# Side-chain changes in a nanobody against a DUF4031 domain-containing protein

The starting design is a 116-residue nanobody (VHH), modelled with all three CDRs touching its target, a DUF4031 domain-containing protein. The structures and binding changes described here are computational predictions, and none is an experimental observation.

Target sequence: MTVYIDPPAWPGHGRMWSHLVSDASFDELHAFAARLGVPRRAFERDHYDIPEHRYADAVRAGAVEVGSREVVRLLRAAGLRRRKGRAQRRSS

Starting nanobody: QLQLVESGGGLVQAGGSMRLSCAASGTISGNLAGWHRQAPGKQRELVAKIWRGEIEYDDSVKGRFTISRDNTKNTVYLQMNSLKVEDTAVYYCAAFDTKYTHQWYWGQGTQVTVSS

Predicted starting complex, target first:
């Protein structure tokens, strides 16, 4: 059960951003973000957007630093699982 | 405080090549390092970055630009080949200290002008 973050290399809204993701569940991710003090509104689909000034707090709280390729891989894996679950919920 | 100083910019004809250098005042081997650029009237954009051997490029420069790092000189390079007029911008060296300060450090920028 691990939460991951990439260095804040993504520009937007005049600052740099990281992605906070989980390899286990959104519940784990939400619990981690709550302990960090990051509001639920920062959650976007499958990750939290973390501004550069909060990056150190996330690492200190136990997020594992990974490269952006690994974040993309984790998000794709989570997206594939969610697409599968979405197909199961689809009614005729 | 990590200080970054760019050099190597200037005027070049389209189709030409140019190498930018970024000298750091301290060790950058473990840091995220990269090149950004800003054209007149546009937002600053990421061109290339390197971290722990992972390299990424903006799609507009793939196959033409190469980022590299010489850790013995604390220097980051951007080799720019097949330059286009659209590459005209101020190029900024940037580094994010992932270990100690967790802050971004920026150079003052170097102008690259590509003429047709």
């Amino acid at each position: 059960m691990t939460v991951y973050i990439d260095p804040p290399a993504w520009p937007g809204h005049g600052r740099m951003w990281s992605h906070l993701v989980s390899d286990a569940s959104f519940d784990e991710l939400h619990a981690f973000a709550a302990r960090l003090g990051v509001p639920r509104r920062a959650f976007e689909r499958d990750h939290y957007d973390i501004p550069e000034h909060r990056y150190a707090d996330a690492v200190r709280a136990g997020a594992v630093e990974v490269g952006s390729r690994e974040v993309v891989r984790l998000l794709r894996a989570a997206g594939l699982r969610r697409r599968k679950g979405r197909a199961q919920r689809r009614s005729s | 405080q990590l200080q970054l100083v760019e050099s190597g910019g200037g005027l070049v004809q389209a189709g030409g090549s140019m190498r930018l250098s970024c000298a750091a005042s301290g060790t950058i081997s473990g840091n995220l390092a990269g090149w950004h650029r800003q054209a007149p009237g546009k937002q600053r954009e990421l061109v290339a970055k390197i971290w722990r051997g992972e390299i990424e490029y903006d799609d507009s420069v793939k196959g033409r630009f190469t980022i590299s790092r010489d850790n013995t000189k604390n220097t980051v390079y951007l080799q720019m080949n097949s330059l286009k007029v659209e590459d005209t911008a101020v190029y900024y060296c940037a580094a994010f200290d992932t270990k100690y300060t967790h802050q971004w450090y920026w150079g003052q920028g170097t102008q690259v002008t590509v003429s047709s």

Numbering runs sequentially along each chain and follows no antibody scheme. The nanobody gathers around a target stretch made of P7, P8 and A9, which it contacts through L32 in CDR1, K49 and W51 in CDR2, and F96, T98 and W104 in CDR3. CDR2 also lies along target residues E65 to R69, while CDR3 reaches the target helix carrying E52, Y55 and A56.

Each design adds one nanobody mutation to the working design, meaning the best one so far, and is compared with it.

## CDR3 against the target helix

H102Y is predicted to bind more tightly than the start and becomes the working design. The histidine rests against target Y55 and A56, and the tyrosine keeps the same partners. Its larger, less polar ring may cover this patch better, since a neighbouring aromatic ring and an alanine methyl group offer a largely nonpolar surface.

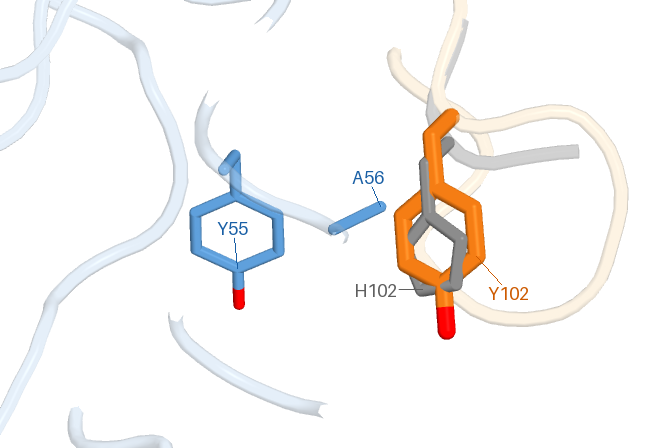
H102Y beside target Y55 and A56, with the old side chain in gray, the new one in orange and target residues in blue. In every panel, a dashed line is a polar contact in that particular model; the description keeps to bonds found in a majority of the models.

Y102L is a far poorer predicted binder, so tyrosine stays. Where the ring sits against target Y55 and A56, the leucine variant has no reliable placement to compare. Leucine is hydrophobic but shorter and not flat, which suggests that greasiness alone is not enough here.

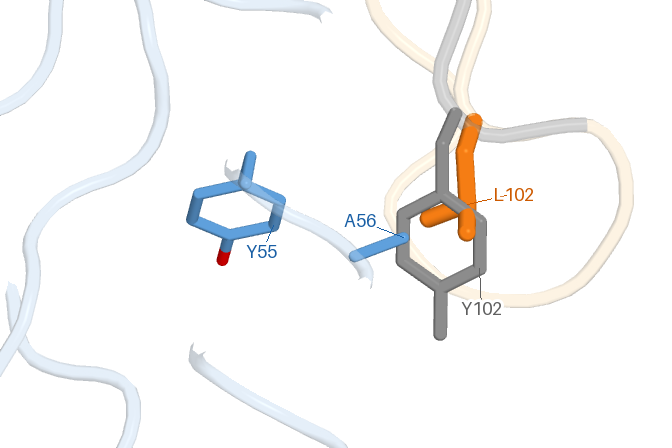
Y102L, shown with target Y55 and A56.

## Around the target's proline pair

F96L underperforms in silico and is dropped. The phenylalanine spans target P8 and Y55, touching both the loop and the helix. Leucine contacts P7 and P8 but no longer reaches Y55, and nanobody T98 loses its contact with target P7. The ring probably matters because it is long enough to meet both surfaces.

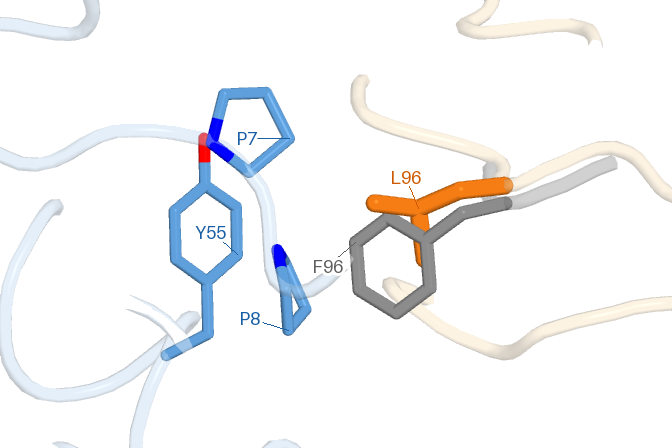
F96L among target P7, P8 and Y55.

In CDR1, L32F is predicted to bind more weakly, and leucine is retained. Both side chains lie against target P7 and A9, so the extra bulk brings no new partner. Meanwhile, nanobody K49 loses contact with A9, and nanobody T98 with P7. One reading is that the ring crowds a spot that leucine already fills, easing its neighbours away from the target.

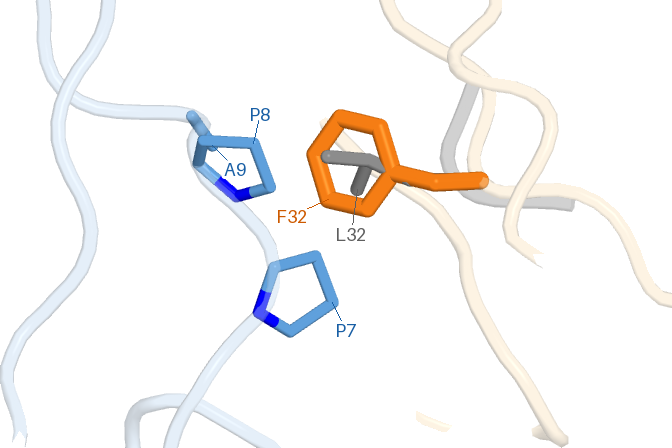
L32F next to target P7, P8 and A9.

Next door, A33V outperforms the working design in silico and is carried forward with H102Y. Neither alanine nor valine touches the target consistently, so the contacts do not explain the gain. Valine might fill space within the nanobody and steady the end of CDR1, but that is conjecture.

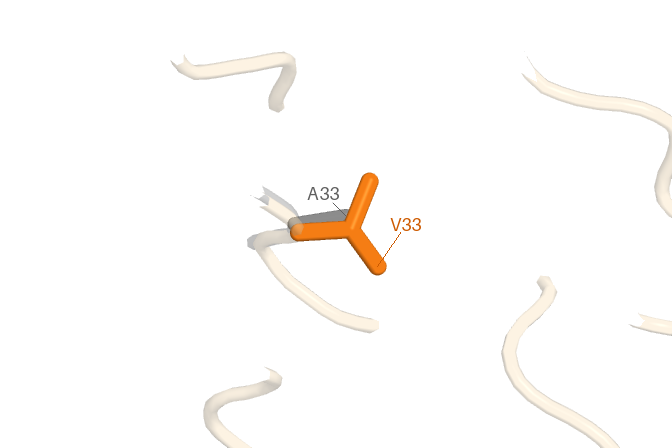
A33V, with no target residue near enough to be drawn.

With F96I, the nanobody is predicted to bind much worse, so phenylalanine stays. Of the ring's two target partners, isoleucine keeps P8 and loses Y55. Nanobody E54 also loses its hydrogen bond to the backbone of target S68. Both aliphatic replacements thus fail to reach the helix, and isoleucine's branch close to the backbone may make it a more awkward fit than leucine.

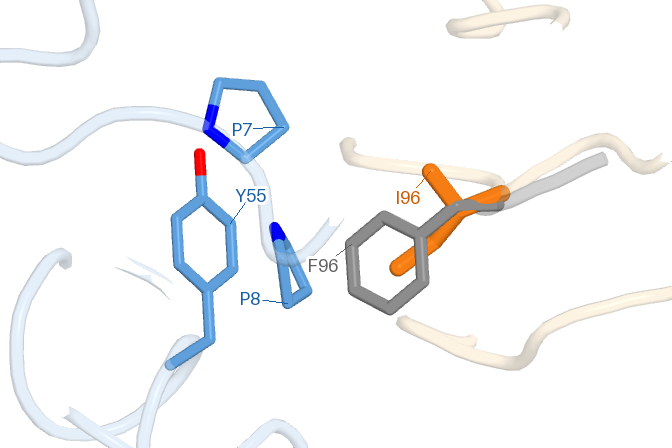
F96I, shown with target P7, P8 and Y55.

## The CDR2 and CDR1 margins

R52Y is expected to hurt binding and is not kept. In the working design, nanobody R52 forms a salt bridge with E65 in a target loop, whereas tyrosine finds no lasting partner. A long, flexible, positive side chain suits that carboxylate, and losing the charge pair is the likely cost.

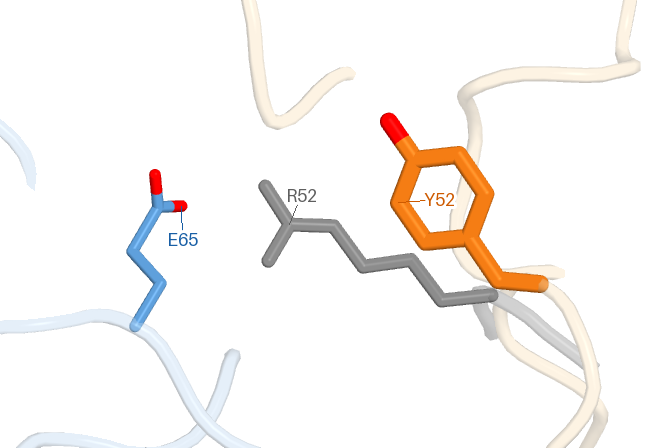
R52Y near target E65.

N31Y gives a better predicted binder and joins H102Y and A33V in the working design. Neither the asparagine nor the tyrosine makes sustained contact with the target. Elsewhere, nanobody framework residue H36 now meets target P11, while nanobody E54 loses its hydrogen bond to the backbone of target R69. A small shift in how the nanobody sits could be responsible, though these contacts leave the cause open.

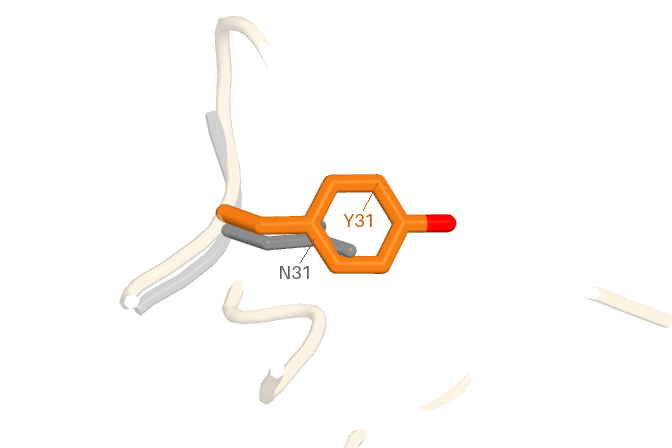
N31Y, with no target residue close enough to appear.

## The helix patch and the acidic loop residue

Y102I is predicted to bind worse, leaving the working design unchanged. Isoleucine touches target A56 but gives up the tyrosine's contact with Y55. Nanobody K49 gains a contact with target W10, and the salt bridge from nanobody R52 to target E65 disappears. Either loss could contribute, and the result fits a preference for a ring at position 102.

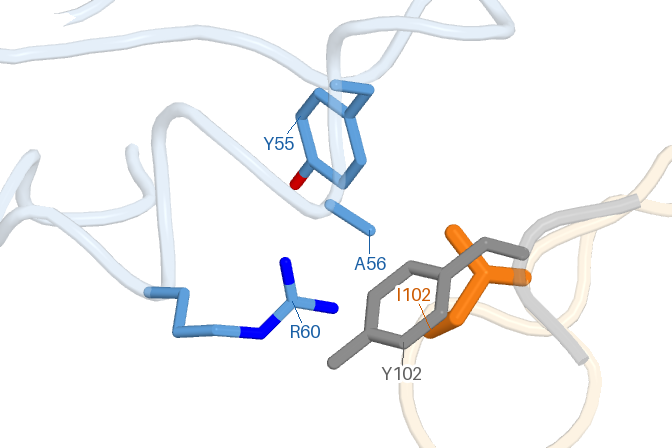
Y102I facing target Y55, A56 and R60.

R52Y, now on the background containing N31Y, again underperforms in silico, and arginine stays. The salt bridge to target E65 goes with nothing to replace it, and nanobody H36 also comes away from target P11. The same loss on two backgrounds strengthens the case that the charge pair is useful.

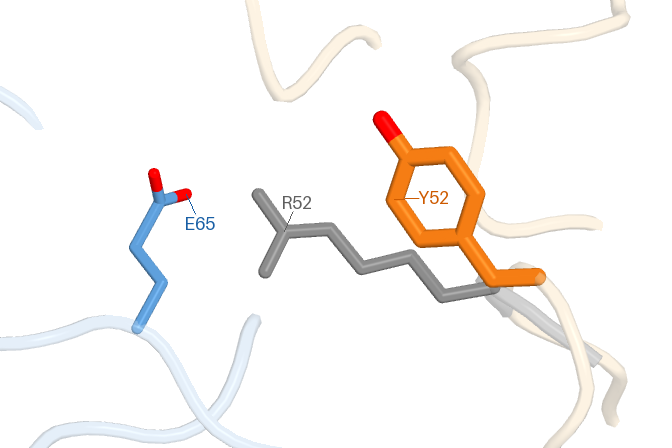
R52Y and target E65 in close-up.

## CDR3 beside target P8 and M16

W104I is predicted to bind about as tightly as the working design and is not adopted. At this stage the tryptophan donates a hydrogen bond to the backbone of target P8 and lies against P8, A9 and M16. Isoleucine keeps only M16. However, nanobody H36 picks up target M16 too, and nanobody E54 regains its hydrogen bond to the backbone of target R69. These gains may offset what is lost with the ring.

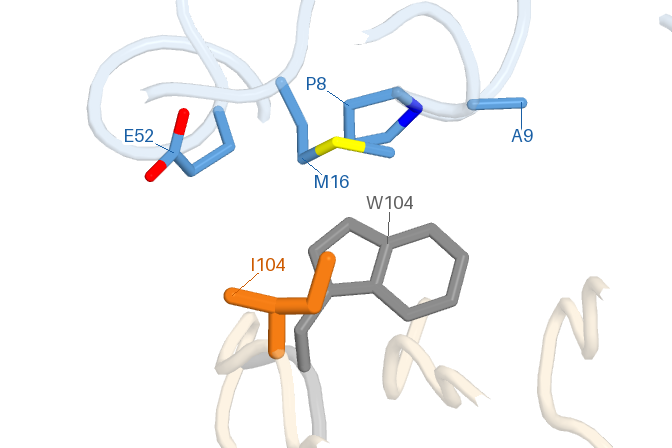
W104I with target P8, A9, M16 and E52.

W104Y is predicted to bind better and enters the working design. Tyrosine preserves the hydrogen bond to the target P8 backbone and the contacts with P8 and M16, while exchanging A9 for target E52. Nanobody K49 gains target W10, and nanobody E54 loses its hydrogen bond to the target S68 backbone. Like tryptophan, tyrosine combines a flat surface with a hydrogen-bond donor, and its smaller ring may let the surrounding interface settle more comfortably.

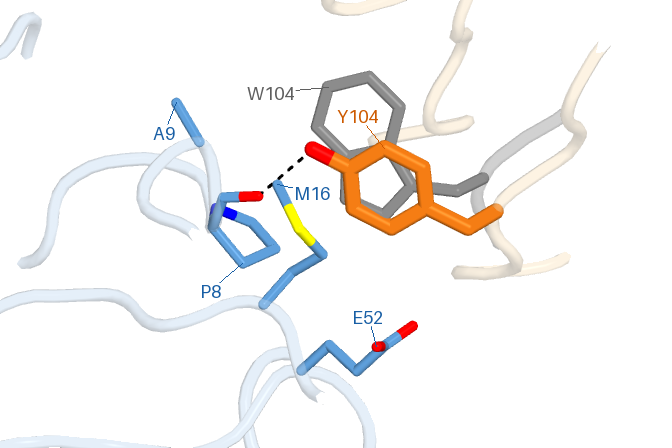
W104Y among target P8, A9, M16 and E52.

## The two helical surfaces of the target

Y102V is a poorer predicted binder and is set aside. Like isoleucine, valine keeps target A56 and loses Y55. No contacts change elsewhere this time, which points more directly to the missing Y55 contact as the cause.

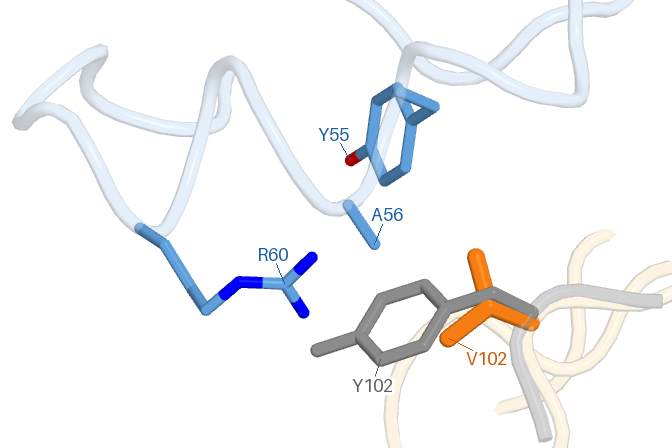
Y102V opposite target Y55, A56 and R60.

The charge reversal E54R is expected neither to help nor to hurt appreciably, so glutamate remains. The glutamate lies against target G67 and hydrogen-bonds to the R69 backbone, whereas arginine only grazes G67. Nanobody L46 gains target A9 as nanobody K49 loses target W10. Tolerance of so drastic a swap suggests that position 54 contributes little on balance.

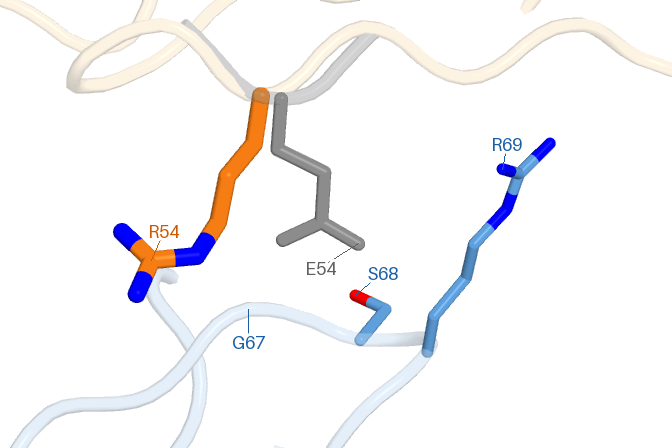
E54R alongside target G67, S68 and R69.

Y102W performs about the same in silico, and tyrosine is kept. Tryptophan covers target Y55 and A56 just as tyrosine does. The patch appears to accept either large aromatic side chain, with no evident reward for the second ring.

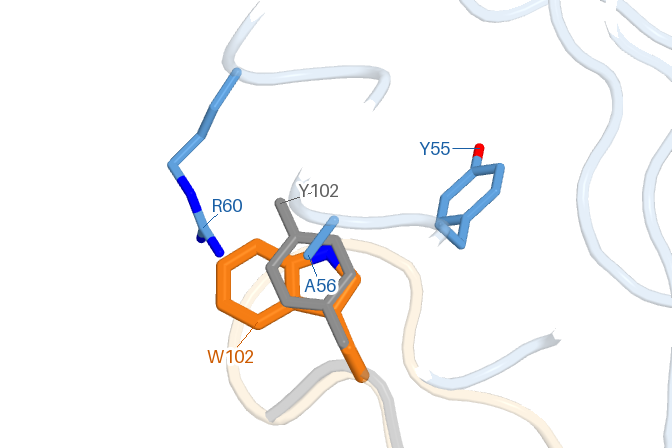
Y102W beside target Y55, A56 and R60.

Y102L, repeated on the current background, is predicted to bind far more weakly and is discarded. Here the leucine can be placed, and it touches target A56 without reaching Y55. Nanobody E54 gains a hydrogen bond to the target S68 backbone and a salt bridge with target R69, but these evidently do not compensate. Leucine shares the loss of Y55 with isoleucine and valine, and the contacts do not show why its penalty is larger.

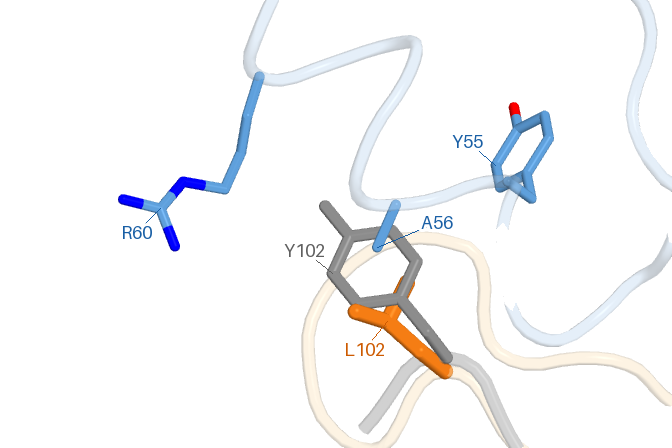
Y102L with target Y55, A56 and R60.

## The interface as a whole

The best design of the series carries N31Y+A33V+H102Y+W104Y and is predicted to bind far more tightly than the start, with a confidently modelled interface.

Final nanobody: QLQLVESGGGLVQAGGSMRLSCAASGTISGYLVGWHRQAPGKQRELVAKIWRGEIEYDDSVKGRFTISRDNTKNTVYLQMNSLKVEDTAVYYCAAFDTKYTYQYYWGQGTQVTVSS

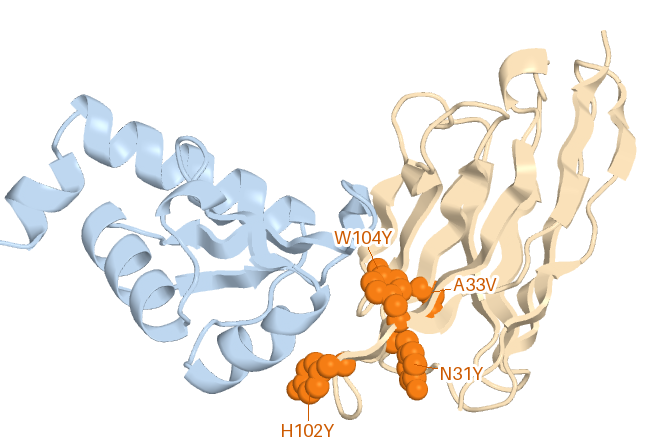
The whole final complex, with the target in pale blue, the nanobody in pale orange and the side chains that differ from the start as orange spheres.

The predictions favor aromatic CDR3 side chains over the target's proline loop and nearby helix. That means phenylalanine at nanobody position 96 to span target P8 and Y55, and tyrosine or tryptophan at 102 to cover target Y55 and A56. At 104, tyrosine does best of the residues tried, touching target P8, M16 and E52 while hydrogen-bonding to the P8 backbone.

Around this core, they favor leucine at nanobody position 32 against target P7 and A9, and arginine at 52 opposite target E65. Nanobody Y31 and V33 are also preferred, apparently for indirect reasons, while position 54 accepts glutamate or arginine. Nanobody K49 and W51 contact the target in both the starting and final models, but neither is varied, so their preferences remain untested.

The changes to avoid are phenylalanine at 32, tyrosine in place of the arginine at 52 and, above all, branched aliphatic side chains at 96 or 102, where every one tried is predicted to weaken binding.